# Designing a minibinder against a Thiothrix Rha family transcriptional regulator

The binder covers a mostly helical surface of its target, an Rha family transcriptional regulator from Thiothrix. One target helix presents a row of largely nonpolar side chains, and beside it lie two arginines and the exposed backbone of a short loop. Nothing here is measured: the structures and the effects on binding are all computed predictions.

Target sequence: MNAQMIIEKLGGTTATAKLLGIRPPSVTEWRKKNVVPALRIFQLRVLRPDLFGDQGTATPLVVETPAVGDERVGDGDGR

Starting binder, 86 residues: SLLEAFGRFLIYLIALGIPPKKREELEEAFEKVEEAENKGDAKAVKKAKKRMIRKLKKIAKLLEKNGLMTEKVREALKEVIKALEQ

The two are predicted to dock like this:
Amino acid sequence: MNAQMIIEKLGGTTATAKLLGIRPPSVTEWRKKNVVPALRIFQLRVLRPDLFGDQGTATPLVVETPAVGDERVGDGDGR
Amino acid sequence: SLLEAFGRFLIYLIALGIPPKKREELEEAFEKVEEAENKGDAKAVKKAKKRMIRKLKKIAKLLEKNGLMTEKVREALKEVIKALEQ
């Protein structure tokens, strides 16, 4: 997957960095090298399954997504 | 695997609001383990893993102190340490 496409889907360099809890220059480096580290791919599939989950992405994902649900989000009646 | 276990644990830390500087220290330790493994330097791998375990234990103490060590967080942490000890 193209690094630029991933970053754009997340709303740009700063938004990507904030989501992953990293510094923006790290995201800029991914764009320059056209590679996103496997750790970050894994995290993105967990954090944004709507963008990187089973919507045609080939990366397997078996992590506990409810872990970020300690804010009581993540079911249909909570919209 | 270490990548999956660590990735999961980091997501818990982000959700709990752990300061980025604390997470960066762990992420740097993980990168050193990956670098050592990629070079095939078994002595460096062992050293990097030991250092990462020490940093993980410091974060665990922070989580306990602040009442943030839920069962799910504890399980995720255990999986990271288990993967590092292999």

At the outset, the binder's first helix lays Leu3, Glu4, Phe6, Leu10 and Ile11 along the target helix from Ala38 to Leu47, with Ile14 against target Leu20. From the binder's second helix, Phe30 meets target Leu39, Arg23 hydrogen-bonds to the backbone of target Gly21, and Glu24 and Glu27 form salt bridges with target Arg23 and Arg40, respectively. Each variant is made from the incumbent, the best design so far.

1. Relative to the starting design, changing binder Arg8 to Ile and Ile18 to Val makes the predicted interaction stronger. On the first helix, Arg8 only grazes target Phe42 and Val63, whereas Ile8 rests against target Phe42 and Leu61. A branched hydrocarbon plausibly suits these oily neighbours better than a charged group. Binder position 18, in a loop, has no lasting contact either way, although its share of the gain cannot be separated. Both changes are carried forward.

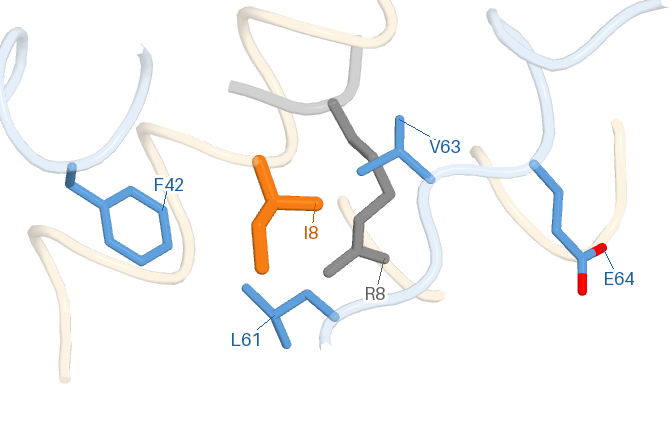
Binder Arg8 to Ile, with the old side chain gray, the new one orange, and target Phe42, Leu61, Val63 and Glu64 blue. Only one of the repeated predictions is pictured each time, with dashes for its possible hydrogen bonds; the text goes by what most predictions agree on, which may be fewer bonds.

2. Changing Glu4 to Trp and Leu16 to Tyr is predicted to make the binder hold the target far less well. Glu4 lies against target Phe42, while Leu16, further along the first helix, has no steady contact. The variant cannot be placed reliably, so its contacts are unknown, but the large indole may crowd target Phe42. The incumbent stays.

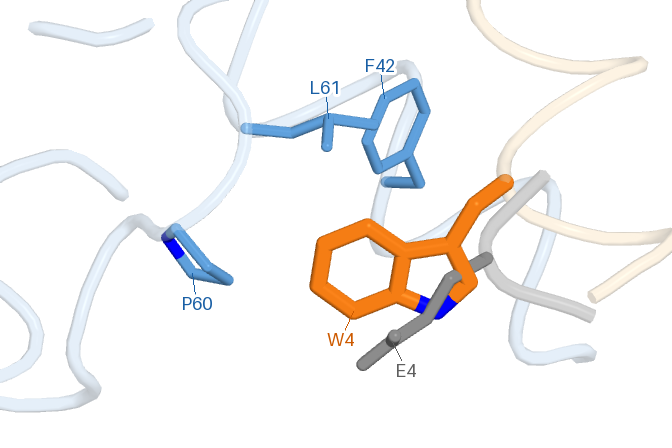
Binder Glu4 to Trp, with target Phe42, Pro60 and Leu61.

3. Predicted affinity after changing binder Leu3 to Ile and Phe30 to Met is reduced. In the incumbent, Leu3 nestles among target Ala38, Leu39 and Phe42, and Phe30 reaches the same Leu39 from the second helix. The variant's binding position is uncertain. Both replacements remain nonpolar, which suggests that shape matters here, though this pair alone cannot show which change is responsible. Neither is kept.

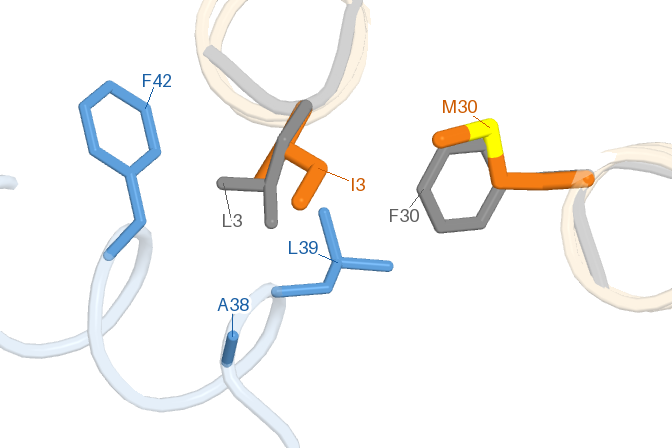
Binder Leu3 to Ile and Phe30 to Met, laid onto the earlier design's pose, with target Ala38, Leu39 and Phe42.

4. Changing binder Leu10 to Lys is likely a large setback. Leu10, midway along the first helix, only brushes target Leu39, Arg40 and Gln43, yet with lysine no dependable complex emerges. A reasonable inference is that a positive charge is costly in a partly enclosed space beside target Arg40. Leucine stays.

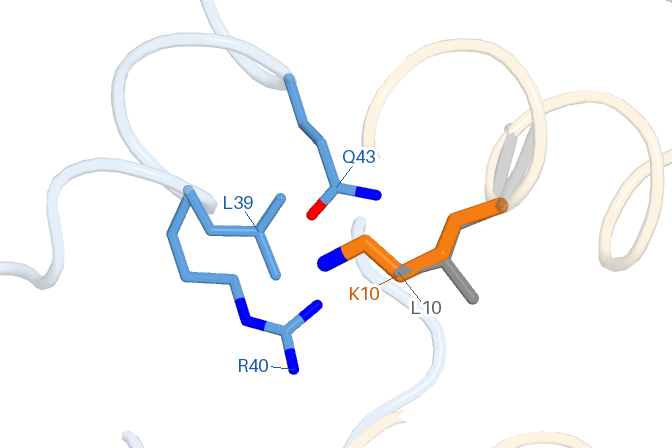
Binder Leu10 to Lys, laid onto the earlier design's pose, with target Leu39, Arg40 and Gln43.

5. Relative to the incumbent, changing binder Phe6 to Asp and Leu16 to Gln makes the modelled interaction much weaker. Phe6 helps cover target Leu39, Leu16 makes no regular contact, and the variant has no well-defined placement. Trading an aromatic ring for a carboxylate beside a leucine is the likelier cause, although position 16 could affect the binder's own fold. Both changes are dropped.

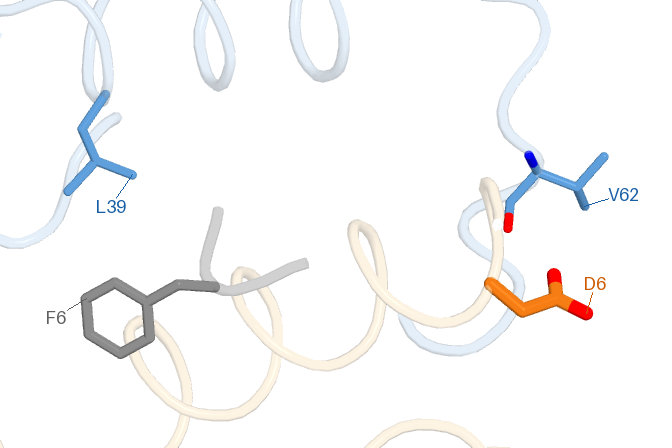
Binder Phe6 to Asp, laid onto the earlier design's pose, with target Leu39 and Val62.

6. With Tyr12 changed to Lys and Lys72 to Arg, the binder is expected to bind about as well as before. Tyr12, on the first helix, touches target Val63, and Lys72, on the fourth, touches target Glu64. Neither replacement holds a contact. The binder also shifts, parting its Ile8 from target Leu61 and its Ile14 from target Leu20. These peripheral contacts appear dispensable, but without a gain the incumbent stands.

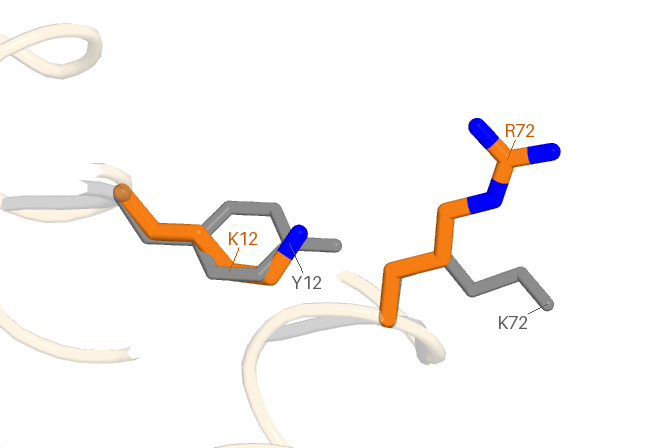
Binder Tyr12 to Lys and Lys72 to Arg, with the old binder laid onto the new pose and no target residue close enough to draw.

7. Computed affinity after changing binder Ile11 to Phe and Ala15 to Phe is reduced. Both sit on the first helix, Ile11 against target Gln43, Val46, Leu47 and Val63, and Ala15 against target Thr65. The variant yields no trustworthy arrangement. One or both rings may be too large to let the helix lie flat, and neither is kept.

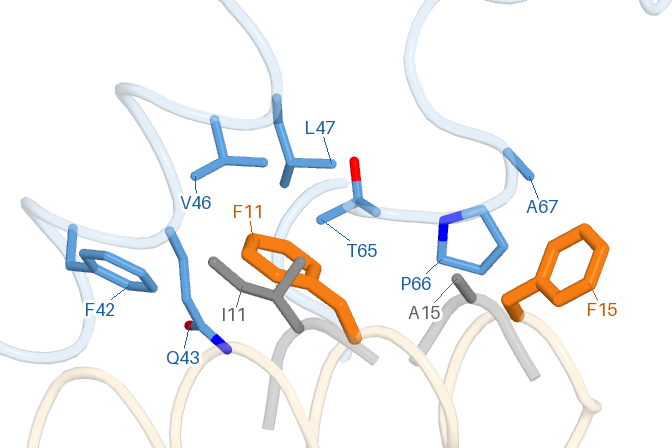
Binder Ile11 to Phe and Ala15 to Phe, with target residues including Gln43, Val46, Leu47 and Thr65.

8. Changing binder Pro20 to Ile is likely an improvement. The proline, early in the second helix, has no steady partner, but isoleucine reaches target Ile22 and Arg23 in the short loop. The binder shifts, and the backbone of its Gly7 gains a hydrogen bond to target Gln43. Both the added nonpolar contact and the new seating may contribute. This variant becomes the incumbent.

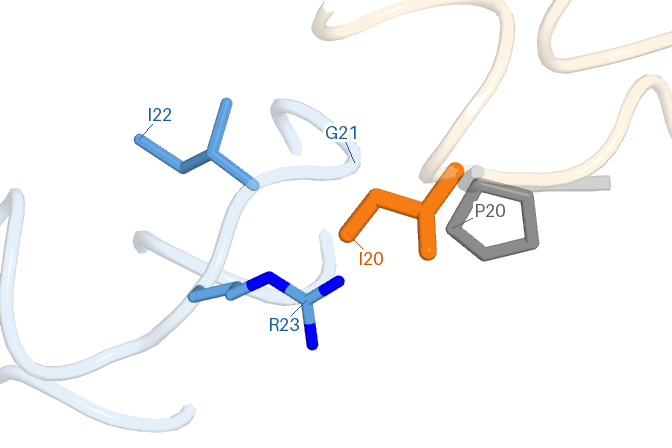
Binder Pro20 to Ile, with target Gly21, Ile22 and Arg23.

9. Relative to the incumbent, changing binder Leu10 to His and Ile11 to Phe makes the predicted interaction far weaker. Leu10 lightly touches target Leu39, Arg40 and Gln43, while Ile11 fits against target Gln43, Val46 and Leu47. The new side chains cannot be located with confidence. Together with variants 4 and 7, this suggests that the middle of the helix needs aliphatic residues of moderate size. Both changes are discarded.

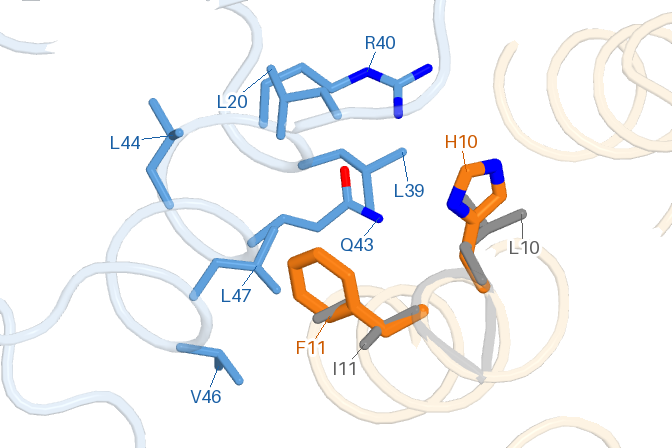
Binder Leu10 to His and Ile11 to Phe, laid onto the earlier design's pose, with target residues including Leu39, Arg40, Gln43, Val46 and Leu47.

10. Changing Leu3 to Phe and Ile8 to Lys is predicted to make the binder bind much worse. Phe3 keeps the leucine's neighbours, target Ala38, Leu39 and Phe42. Lys8 still meets target Phe42 and adds target Leu61 as the binder moves. The contacts alone do not explain the loss, though extra bulk at position 3 or renewed charge at position 8 might. The incumbent remains.

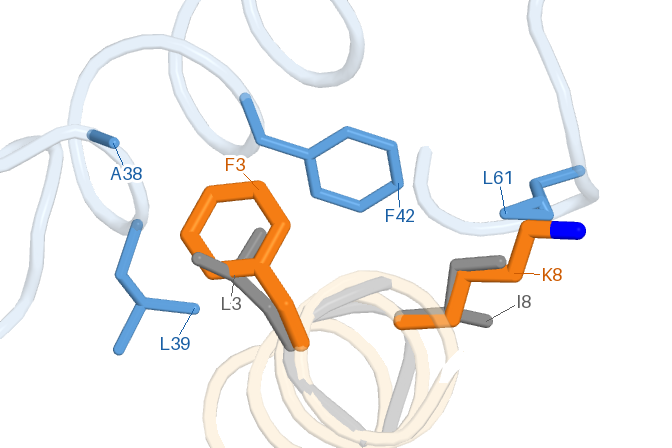
Binder Leu3 to Phe and Ile8 to Lys, with the old binder laid onto the new pose, beside target Ala38, Leu39, Phe42 and Leu61.

11. Predicted affinity after changing binder Ile14 to Thr is improved. Late in the first helix, Ile14 presses on target Leu20 and Gly21, whereas Thr14 only skims them and the binder resettles. Less contact is not necessarily worse: a smaller, more polar side chain may sit more comfortably beside the loop's backbone. The change is carried forward.

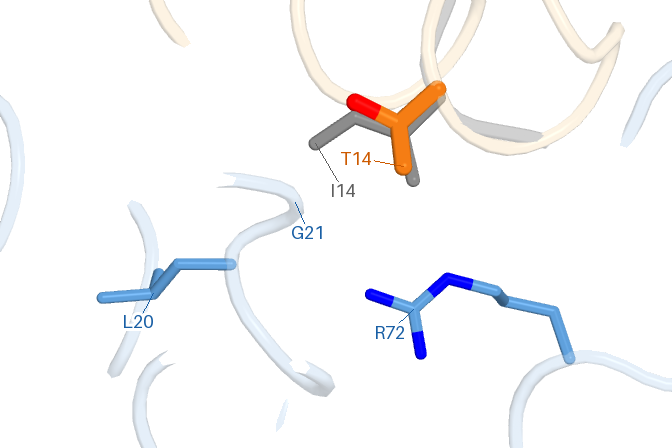
Binder Ile14 to Thr, with the old binder laid onto the new pose, beside target Leu20, Gly21 and Arg72.

12. Changing binder Lys21 to Ala is likely a wash. The lysine, on the second helix, has no persistent contact, and alanine just grazes target Arg23. This position seems too marginal for its charge or length to matter much. The incumbent keeps lysine.

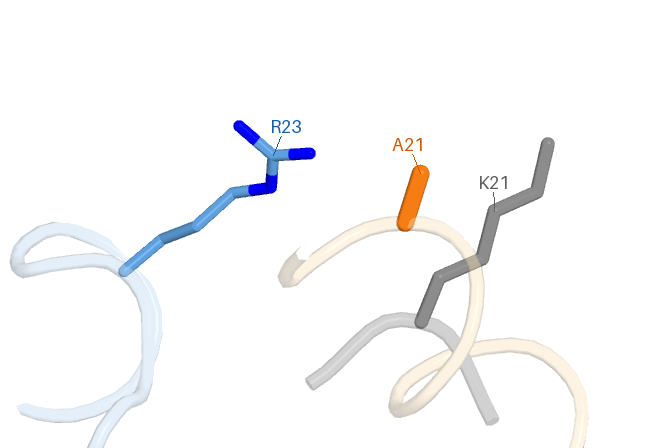
Binder Lys21 to Ala, with target Arg23.

13. Relative to the incumbent, changing binder Glu4 to Phe makes the computed interaction much weaker. Both side chains contact target Phe42, but with phenylalanine the binder shifts and its Ile8 loses hold of that residue. Pairing two aromatic rings can be favorable, yet here the added bulk seems to displace a useful neighbour, consistent with the tryptophan result in variant 2. The change is rejected.

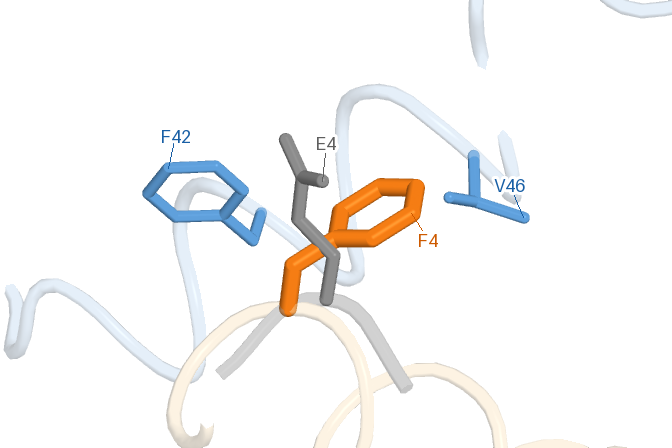
Binder Glu4 to Phe, with target Phe42 and Val46.

14. Changing its Glu4 to Pro and Arg23 to Lys is predicted to make the binder bind better. Pro4 retains the contact with target Phe42, and Lys23 preserves the hydrogen bond to the backbone of target Gly21, which binder Ile20 now also touches. Proline is compact and is often tolerated in a helix's first turn, so it may fit where large rings do not. Neither change can be credited alone, and both are kept.

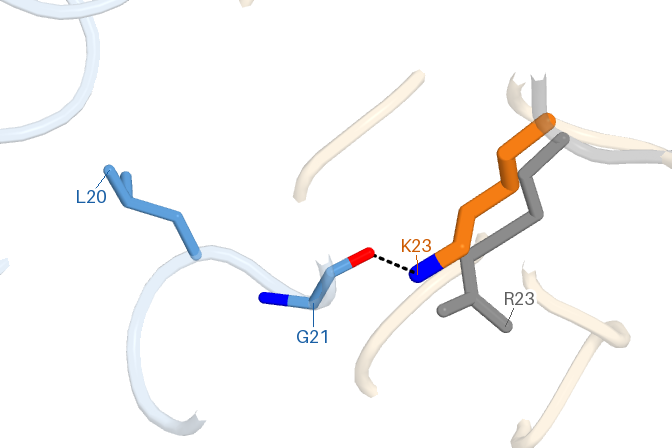
Binder Arg23 to Lys, with target Leu20 and Gly21.

15. Modelled affinity after changing binder Phe6 to Met and Glu27 to Asp is reduced. Met6 still lies against target Leu39 and Asp27 still forms the salt bridge with target Arg40, so no lost contact accounts for the result. Flexible methionine may cover the leucine less well, or the shorter aspartate may strain the bridge. The incumbent stays.

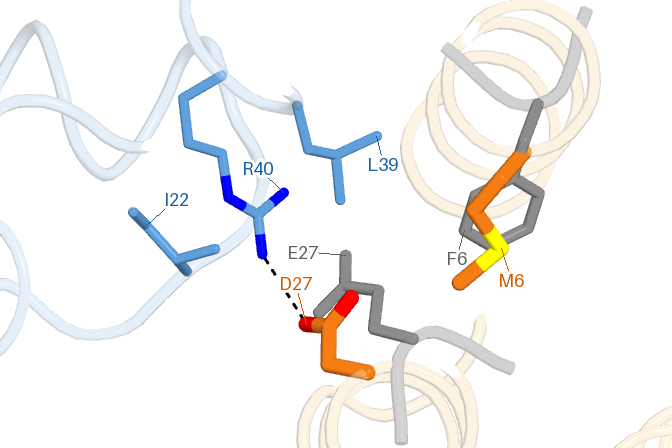
Binder Phe6 to Met and Glu27 to Asp, with target Ile22, Leu39 and Arg40.

16. Changing binder Ala83 to Val is likely neither a gain nor a loss. The binder's placement shifts, but neither residue at this fourth-helix position engages the target steadily, which probably explains the indifference. Alanine is retained.

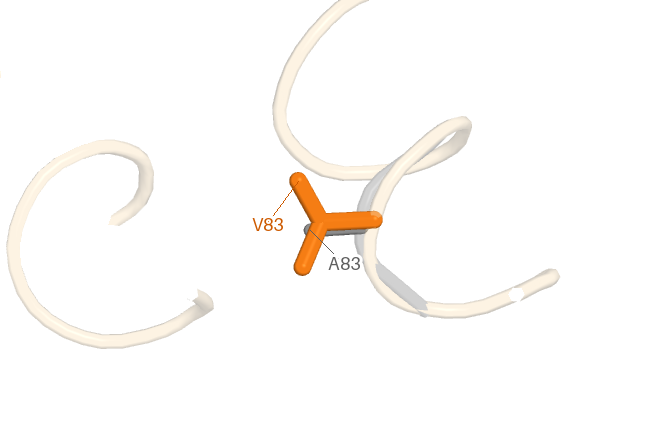
Binder Ala83 to Val, with the old binder laid onto the new pose and no target residue near enough to draw.

17. Relative to the incumbent, changing binder Leu3 to Ile and Tyr12 to Lys leaves the predicted interaction about as strong. Ile3 preserves the contacts with target Ala38, Leu39 and Phe42. Lys12 gives up the tyrosine's contact with target Glu64 and its hydrogen bond to that residue's backbone, apparently at little cost. The tolerance of Ile3 hints that Phe30 to Met caused the loss in variant 3, although the surrounding sequences differ. Neither change is adopted.

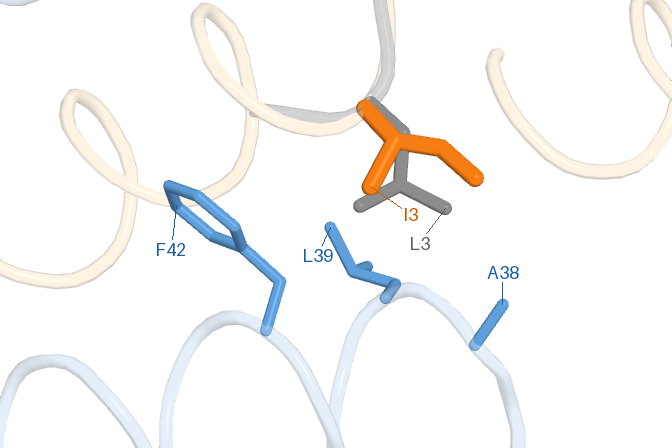
Binder Leu3 to Ile, with the old binder laid onto the new pose, beside target Ala38, Leu39 and Phe42.

The best design is variant 14, which carries Glu4 to Pro, Arg8 to Ile, Ile14 to Thr, Ile18 to Val, Pro20 to Ile and Arg23 to Lys. It is predicted to be far better than the starting binder, and its interface is modelled with confidence.

Final binder: SLLPAFGIFLIYLTALGVPIKKKEELEEAFEKVEEAENKGDAKAVKKAKKRMIRKLKKIAKLLEKNGLMTEKVREALKEVIKALEQ

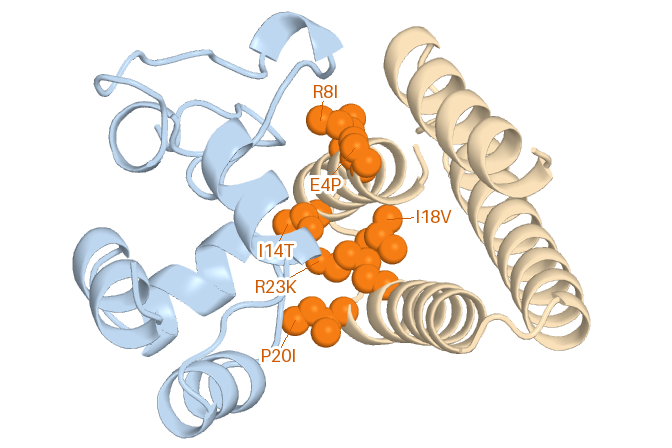
The whole final complex, with the target pale blue, the binder pale orange, and side chains that differ from the start as orange spheres.

Against this target, the predictions favor a closely fitted nonpolar face along the helix bearing target Leu39 and Phe42. Binder position 3 takes leucine or isoleucine, positions 6 and 30 are best left as phenylalanine, and positions 8, 10 and 11 suit branched aliphatic side chains. Position 4 favors a compact residue such as proline, while the backbone of binder Gly7 hydrogen-bonds to target Gln43.

Beside the target's short loop, the predictions favor threonine at binder position 14 and isoleucine at 20, with a donor such as lysine at 23 for the backbone of target Gly21. Glutamates at binder positions 24 and 27 pair with target Arg23 and Arg40. Binder positions 12, 21, 72 and 83 appear tolerant of the changes tried. The predictions argue most clearly against a large aromatic ring at position 4 and lysine at 10. Less certainly, because the evidence comes from paired changes, they also disfavor charge at 6 or 8 and added bulk at 3, 11 or 15.